# A two-helix minibinder against a Vibrio phosphate ABC transporter substrate-binding protein

The binder covered a surface of the Vibrio phosphate ABC transporter substrate-binding protein formed by two helical stretches and nearby loops. The patch was rich in arginine and lysine, with serines, glutamines and a few nonpolar side chains among them. All binding effects and structures described here came from computer prediction, not from bench experiments.

Target sequence: MRLKVKGVYLSRLNYLCLLCLFSFQVTAYDYAIVSLNHDFPSLRSSQVKMLYRGRLTSISGTRTRLVDLPAVSNQREEFYLKILGKNPSQMNAIWARQSFSGKAKAPFELKTENPLDVIQWLNKHQNGIAYLPINNVTIDMNILYKTDN

Starting binder, 67 residues: SPPNREAERLEDEADDIDEEIDRLRAQAAREGGGPGSPEQIAEIRRLQRQADELWAEALVLANMDPQ

The predicted pose of the binder on its target:
């Protein structure tokens, strides 16, 4: 009977500490838009929004290619909301319109959100543009745009 | 920058028109299973031209040097 006081209290304290830790680990990332083409200039927010609507298809006279994270990616949804101001359903409708009209191609969809897959795709597409969390940006990437809180 | 902010305003207006076009197409599909009556098709086309004009103006502003 007396054992429950100290043992149970310590277990409850450890459980509460664990809950607090989980609560603080749920944070939104900051994102960067990047390319391996170091001749691309920094983009303004309006240019980024036009790029991801297929209304801007070249940067400095060079036709670009876009890559997207998988449809199931939380990073994709977060990027859409924070930078593009759209949910995934709205973005799907935008690209469906542009693809059907022949005005632009939807981004190539990666199979994973792993930064190595993003890097691999960028290495194969010289004028390619991708996004990823800022913490995953490498020194050889040209940052075209980033979120700052 | 004022040009960037104005470009974003026009982009938002154009996005809203594009979404209205989607709603009209969905309505036509529900009512008749196809692209719509001649009147519905004409309204959609009018809205498409309006949105395209806004996108074109926004592009010009988006490419201006910021202040």
């Amino acid at each position: 009977m007396r054992l429950k006081v100290k043992g149970v209290y310590l277990s409850r304290l450890n459980y509460l500490c664990l809950l607090c830790l989980f609560s603080f680990q749920v944070t939104a990332y900051d994102y960067a838009i990047v390319s391996l083409n170091h001749d691309f200039p920094s983009l303004r927010s309006s240019q980024v929004k036009m790029l991801y609507r297929g209304r801007l298809t070249s940067i400095s006279g060079t036709r670009t290619r876009l890559v997207d994270l998988p449809a199931v990616s939380n990073q994709r949804e977060e990027f859409y909301l924070k930078i593009l101001g759209k949910n995934p359903s709205q973005m799907n409708a935008i690209w469906a319109r542009q693809s059907f009209s022949g005005k632009a191609k939807a981004p190539f969809e990666l199979k994973t959100e792993n930064p190595l897959d993003v890097i691999q795709w960028l290495n194969k597409h010289q004028n390619g543009i991708a996004y990823l969390p800022i913490n995953n940006v490498t020194i050889d990437m040209n940052i075209l745009y980033k979120t700052d809180n | 920058s004022p040009p960037n902010r104005e470009a974003e305003r026009l982009e938002d207006e154009a996005d809203d028109i594009d979404e209205e076009i989607d709603r009209l197409r969905a309505q036509a599909a529900r009512e008749g299973g196809g692209p719509g009556s001649p009147e519905q098709i004409a309204e959609i086309r009018r809205l498409q031209r309006q949105a395209d004009e806004l996108w074109a103006e926004a592009l010009v502003l988006a490419n201006m040097d910021p202040q």

In the starting model, binder helix 1 presented N4, E8, E11, D15, D18, E19 and D22, a mostly acidic row running from the target's R44 to its R97. Helix 2 contributed D52, W55, L59, A62 and N63, followed by M64 in a loop. Every substitution below was in the binder, and each variant was compared with the baseline, meaning the best design up to that point.

## The acidic row and the helix beside it

E19P came out far behind in the prediction. The binder's E19, in helix 1, had formed a salt bridge with target K86 and a hydrogen bond with target Q90, whereas the proline variant could not be placed reliably. Proline offers neither interaction and lacks the backbone NH that a helix needs, so both the contacts and the helix may have suffered.

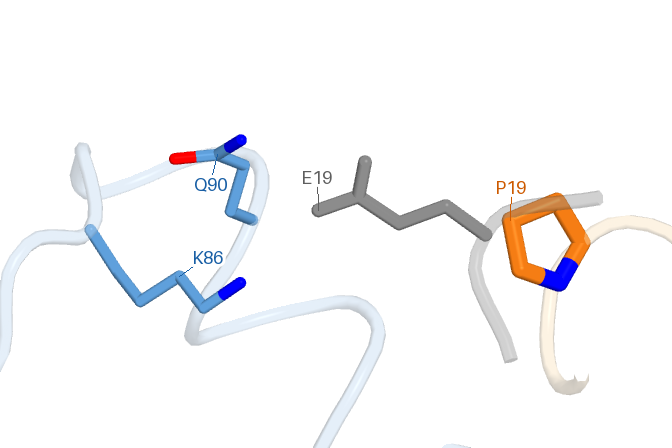
E19P beside target K86 and Q90, with the old side chain in gray, the new one in orange and target residues in blue. Here and below, any dashes link polar atoms that lie close in one sampled model; only those that persist from model to model count as bonds in the text.

E19D with W55Y was much inferior by the score. The shorter aspartate kept the bridge to target K86 but lost Q90. On helix 2, tryptophan had rested against target M50, R53 and R55, and tyrosine retained only M50 and R55. The binder also shifted: its N4 lost contacts with target R44 and S45, while its E8 and E11 picked up R44. Reduced reach at either position could have been responsible.

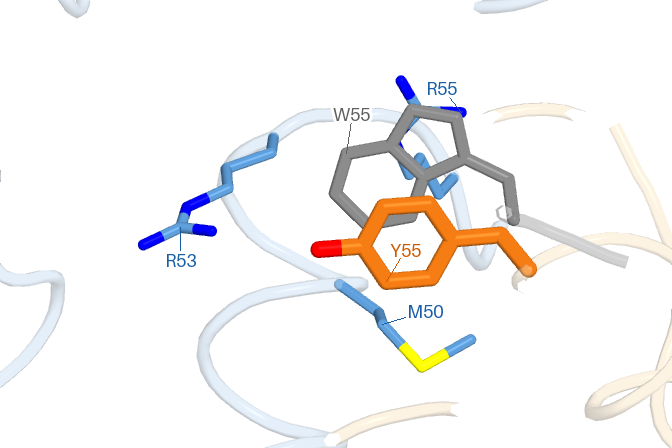
W55Y with target M50, R53 and R55.

Combining L59I and A62S in helix 2 put the design well behind in the prediction. L59 had lain against target M50, and A62 had touched target S46 while its backbone hydrogen-bonded to R44 and Q47. No dependable binding arrangement emerged. Isoleucine branches close to the backbone and serine adds a polar group, and both favor helices less than the residues they replaced, so either could have disturbed this close approach.

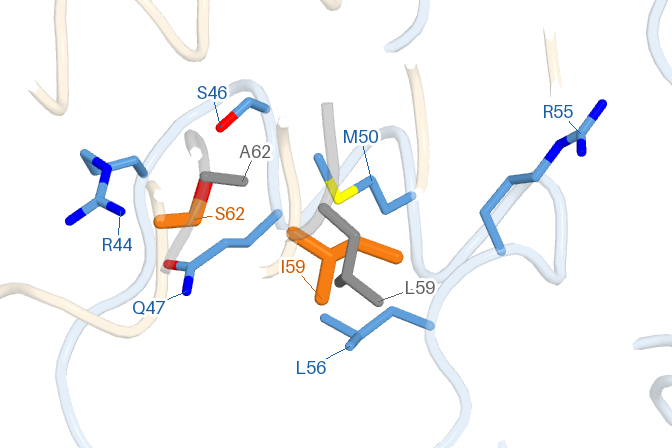
A62S and L59I among target R44, S46, Q47, M50, R55 and L56.

E11F, in helix 1, was also far inferior by the score. Glutamate had touched target S46 and M50, while the phenyl ring lay against K49, M50 and R53. Binder D18 gained a bridge to target R97 and binder L59 reached target L56, but N4 lost its hydrogen bonds to target S45 and S46. The ring may have won its packing by dislodging the start of the helix.

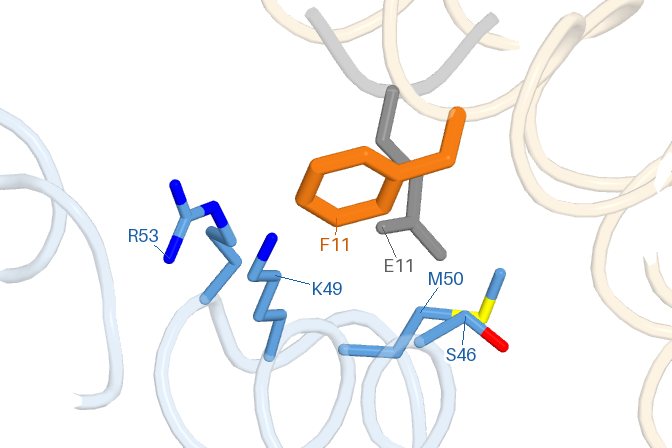
E11F with target S46, K49, M50 and R53.

With E19Y, the prediction fell far behind the baseline and gave no trustworthy complex. Tyrosine suits a helix better than proline and can form hydrogen bonds, but it is bulky and uncharged. It was plausibly a poor stand-in for a flexible carboxylate that had engaged both K86 and Q90 on the target.

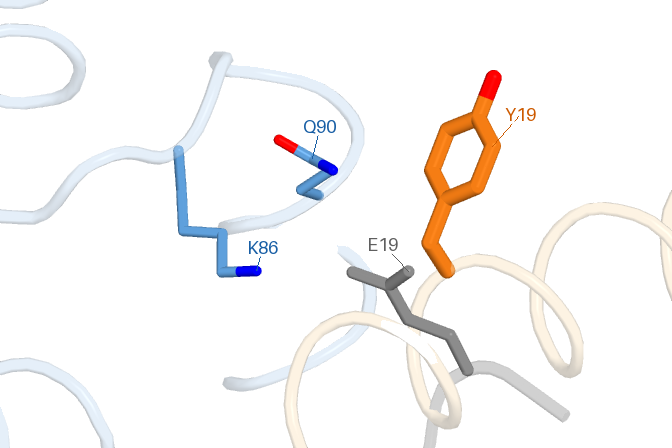
E19Y near target K86 and Q90.

D22H proved markedly inferior by the score. Aspartate, at the far end of the acidic row, had packed against target R97 and formed a salt bridge with it. Histidine still touched R97 and added target F100, but the bridge disappeared, the binder moved, and its N4 lost contacts with target R44 and S45. An aromatic contact apparently did not make up for the charge pair.

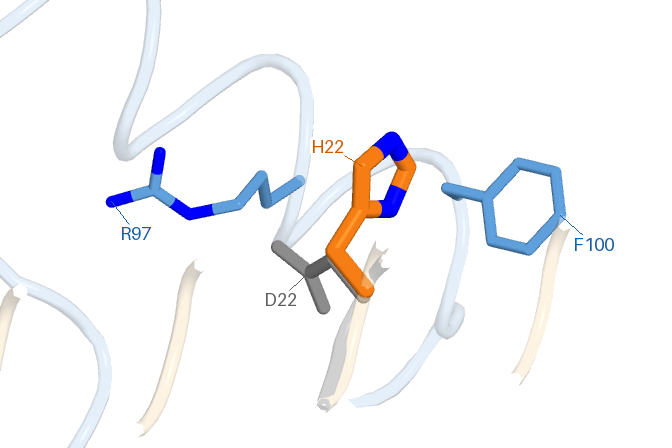
D22H with target R97 and F100, the old binder overlaid on the new pose.

## Around the target's serines and lysines

E8Y finished a long way behind in the prediction, with its placement on the target left uncertain. In helix 1, E8 had hydrogen-bonded to target S45, rested on S46 and paired with K49. Tyrosine removed the charge and introduced a large, rigid ring, which may have been hard to accommodate so near the target's helix.

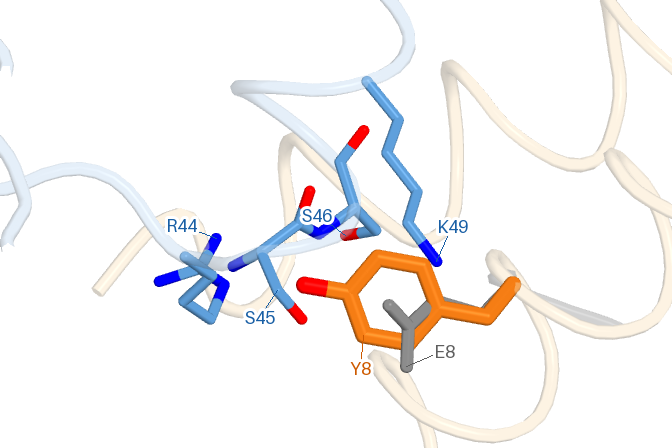
E8Y near target R44, S45, S46 and K49, the variant overlaid on the earlier design's pose.

E19A was heavily inferior by the score and again yielded no reliable complex. Alanine is small and favors helices, so crowding or a broken helix was an unlikely cause. That suggested the glutamate itself mattered in this baseline, through its charge, its reach toward target K86 and Q90, or both.

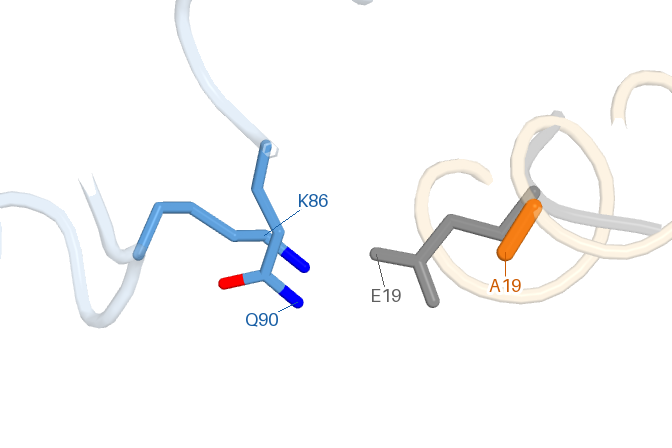
A view of E19A with target K86 and Q90, the variant overlaid on the earlier design's pose.

A62Y landed far behind in the prediction, without a credible docking arrangement. Alanine had allowed the end of helix 2 to come close enough for backbone hydrogen bonds to target R44 and Q47. A tyrosine ring probably needed more room than that approach allowed.

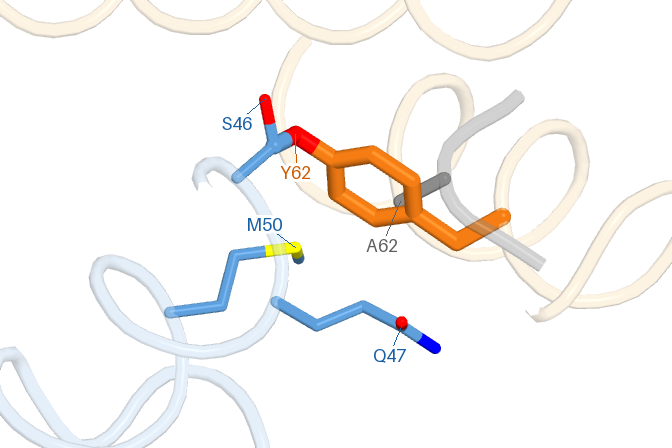
A62Y beside target S46, Q47 and M50.

The pair E8R and D15Q was far inferior by the score, and the binder had no well-defined placement. E8R put a positive charge where glutamate had paired with target K49. D15Q neutralized a helix 1 aspartate that had bridged to both R53 and K86 on the target. Each change weakened the charge match, though their separate effects were unknown.

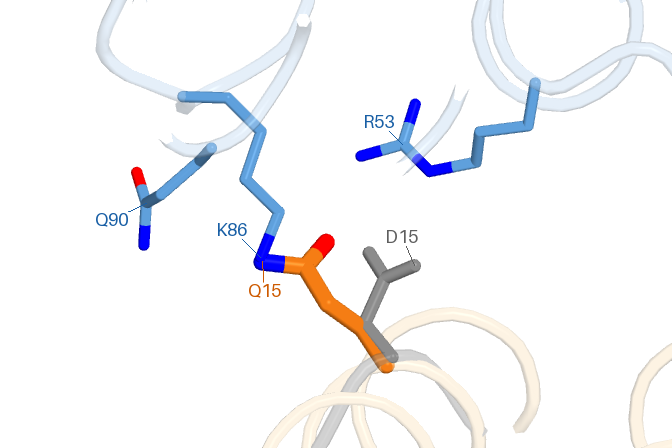
D15Q with target R53, K86 and Q90, the variant overlaid on the earlier design's pose.

## The end of helix 2 and the middle of helix 1

N63F came out ahead in the prediction and became the new baseline. At the end of helix 2, asparagine had hydrogen-bonded to target Q47. Phenylalanine instead lay against Q47 and reached target L56, and binder A62 now touched target M50. Covering this partly nonpolar spot seemed to be worth more than the hydrogen bond. The gain came despite the loss of contacts between binder N4 and target R44, binder W55 and target M50, and binder E19 and target K86.

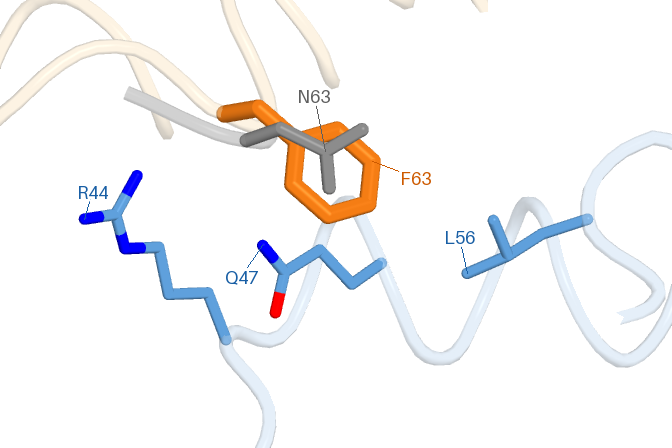
N63F with target R44, Q47 and L56.

On that baseline, E8T was much inferior by the score. Glutamate had packed along target S45, S46 and K49, with a hydrogen bond to S45 and a bridge to K49, but threonine only grazed the three. Binder N4 and E19 recovered their contacts with target R44 and K86, respectively, without rescuing the result. Threonine was probably too short, and its branching is also unfavorable in a helix.

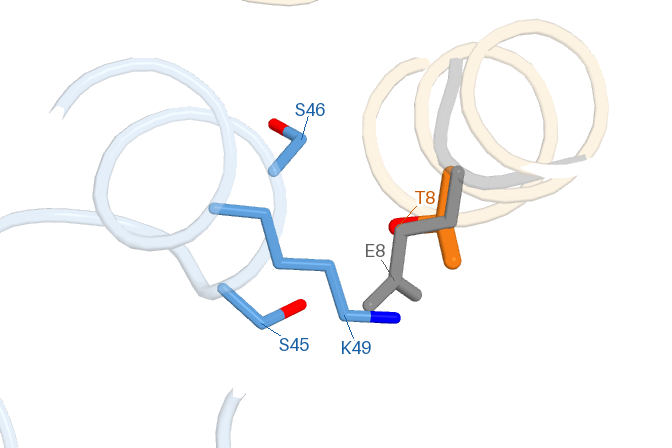
E8T facing target S45, S46 and K49.

D15Y plus D22Y trailed far behind in the prediction and produced no convincing complex. The two aspartates had supplied salt bridges to target R53, K86 and R97. Tyrosine can stack against arginine but cannot balance its charge, so the loss of acidity, the added bulk or both may explain the drop.

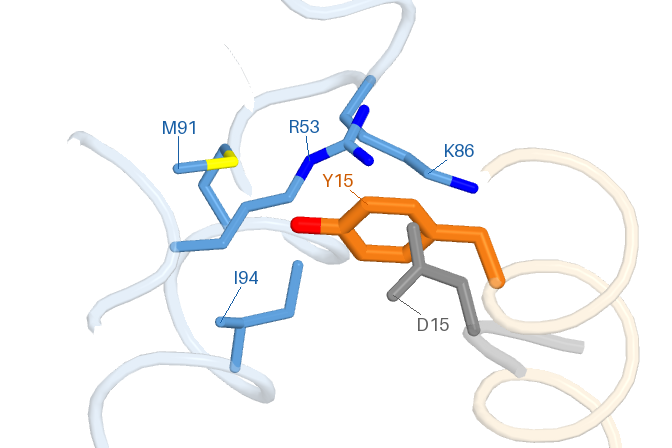
D15Y among target R53, K86, M91 and I94.

D18N together with E19V was sharply inferior by the score, and the binding mode was unresolved. In the baseline, D18 had bridged to target R55 and rested on R97, while E19 had hydrogen-bonded to target Q90. Asparagine kept aspartate's shape without its charge, and valine offered neither charge nor a side-chain hydrogen bond. Removing adjacent acids from this basic surface was a likely cause.

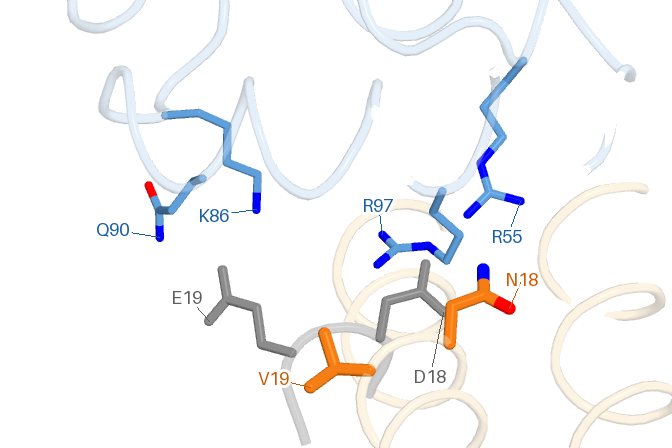
D18N and E19V with target R55, K86, Q90 and R97.

The variant carrying D15K and A62I came out far behind in the prediction, with no reliable fit to the target. Lysine put a positive charge where D15 had paired with target R53 and K86. Isoleucine added branched bulk where A62 had sat against target M50, with its backbone bonded to R44 and Q47. Repulsion or crowding could each have been enough.

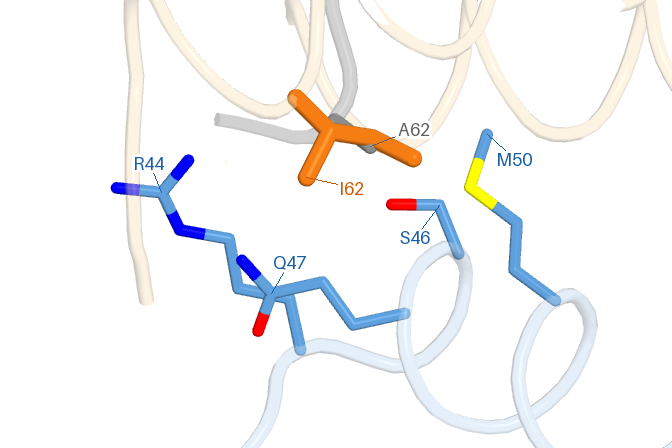
A62I near target R44, S46, Q47 and M50, the variant overlaid on the earlier design's pose.

## Side chains along the target's S45 to R55 stretch

E8L was about level with the baseline by the score and was not carried forward. Leucine gave up glutamate's hydrogen bond and salt bridge but kept the packing along target S45, S46 and K49. Binder D12 took up a bridge to K49, while binder E19 and D52 regained bridges to target K86 and R55, respectively. Alongside threonine, tyrosine and arginine, this suggested that position 8 needed a medium-length side chain that fitted the surface, and that its negative charge was dispensable when a neighbor could compensate.

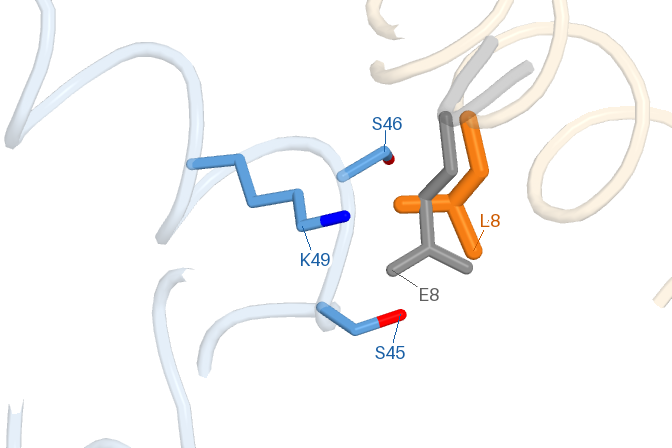
E8L along target S45, S46 and K49.

W55Y combined with the reversion F63N came out behind in the prediction, by a plain rather than a large margin. Tyrosine touched only target R55, where tryptophan had also reached R53. Asparagine restored the hydrogen bond to target Q47 but surrendered the L56 contact. New bridges from binder E11 and D12 to target R53, and from binder D18 to target R97, did not offset this. Undoing N63F could account for the decline, so the tyrosine's share stayed unclear.

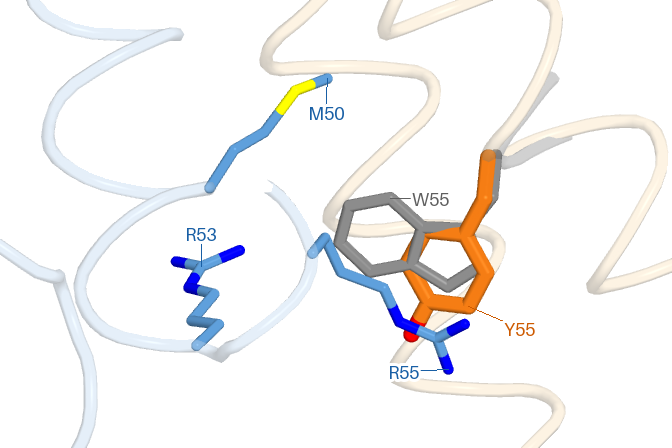
W55Y shown against target M50, R53 and R55.

D18E with D22Q was far inferior by the score and left the binder's position in doubt. D18E kept the charge that had paired with target R55 but lengthened the side chain. D22Q both lengthened and neutralized the partner of target R97. The missing charge at 22 fitted the histidine result, although altered geometry at 18 may also have contributed.

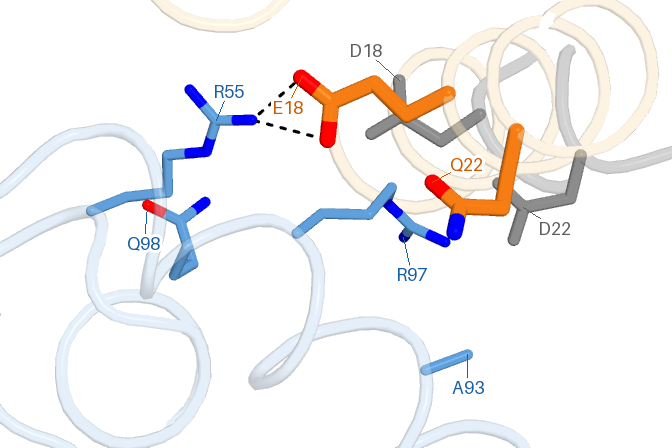
D18E and D22Q with target R55, A93, R97 and Q98.

E11Q with W55F was superior by the score and replaced the baseline. Glutamate had simply rested on target S46 and M50. Glutamine, whose amide can donate hydrogen bonds, bonded to the backbone of both and still packed against M50. Phenylalanine at 55 kept target R55 but let go of R53. Binder D12 gained bridges to target R53 and K86, and binder D18 gained one to target R97. The amide may have suited the target's backbone, and the smaller ring may have freed R53, but neither substitution was tested alone.

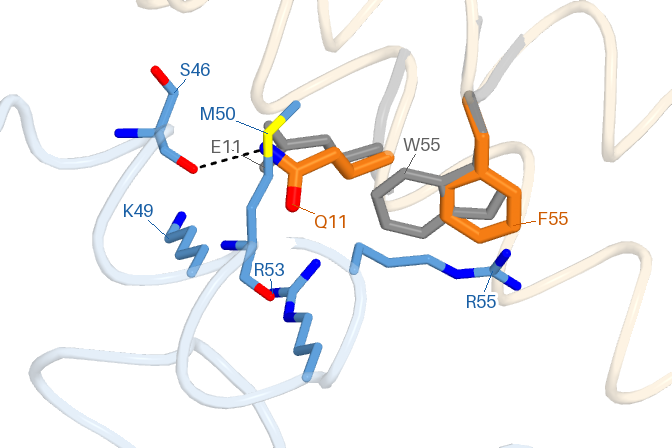
E11Q and W55F with target S46, K49, M50, R53 and R55.

## What this surface wants from a binder

The best design overall carried E11Q, W55F and N63F. It came out ahead of the starting binder in the prediction, and its interface was modelled with confidence.

Final binder: SPPNREAERLQDEADDIDEEIDRLRAQAAREGGGPGSPEQIAEIRRLQRQADELFAEALVLAFMDPQ

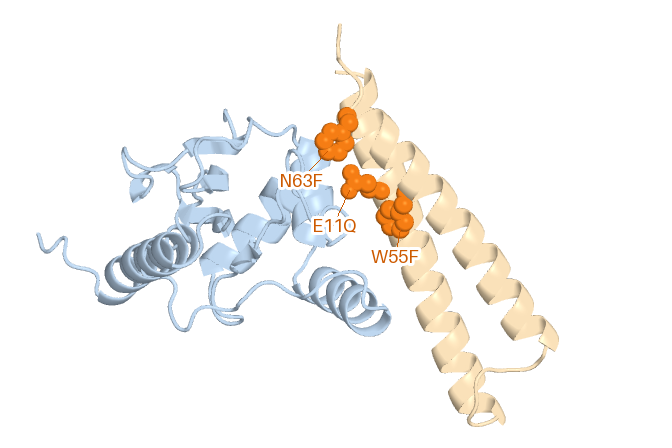
The whole final complex, with the target in pale blue, the binder in pale orange and side chains that differ from the start as orange spheres.

The predictions favored an acidic helix 1 facing the target's basic residues. Binder D12 and D15 paired with target R53 and K86, D18 with R55 and R97, and D22 with R97. Glutamate was also favored at 19, where every replacement came in a variant that fell far behind. It made no direct contact in the final model, so the contacts did not fully explain that preference.

Near the target's serines, the predictions favored hydrogen bonding and moderate size: binder N4 against target S45 and S46, glutamate or leucine at 8, and glutamine at 11, the last supported only in combination with F55. On helix 2, they favored an aromatic ring at 55 against target R55, leucine at 59 and a small alanine at 62 against target M50, and phenylalanine at 63 against target Q47 and L56. The backbone of binder A62 and M64 held on to target R44.

The predictions argued against proline in helix 1, neutral or positive replacements for the aspartates at 15, 18 and 22, a short side chain at 8, and added bulk at 62. Aromatic substitutions fared badly wherever they were tried on helix 1, whereas a ring at the end of helix 2, within reach of target L56, improved predicted binding.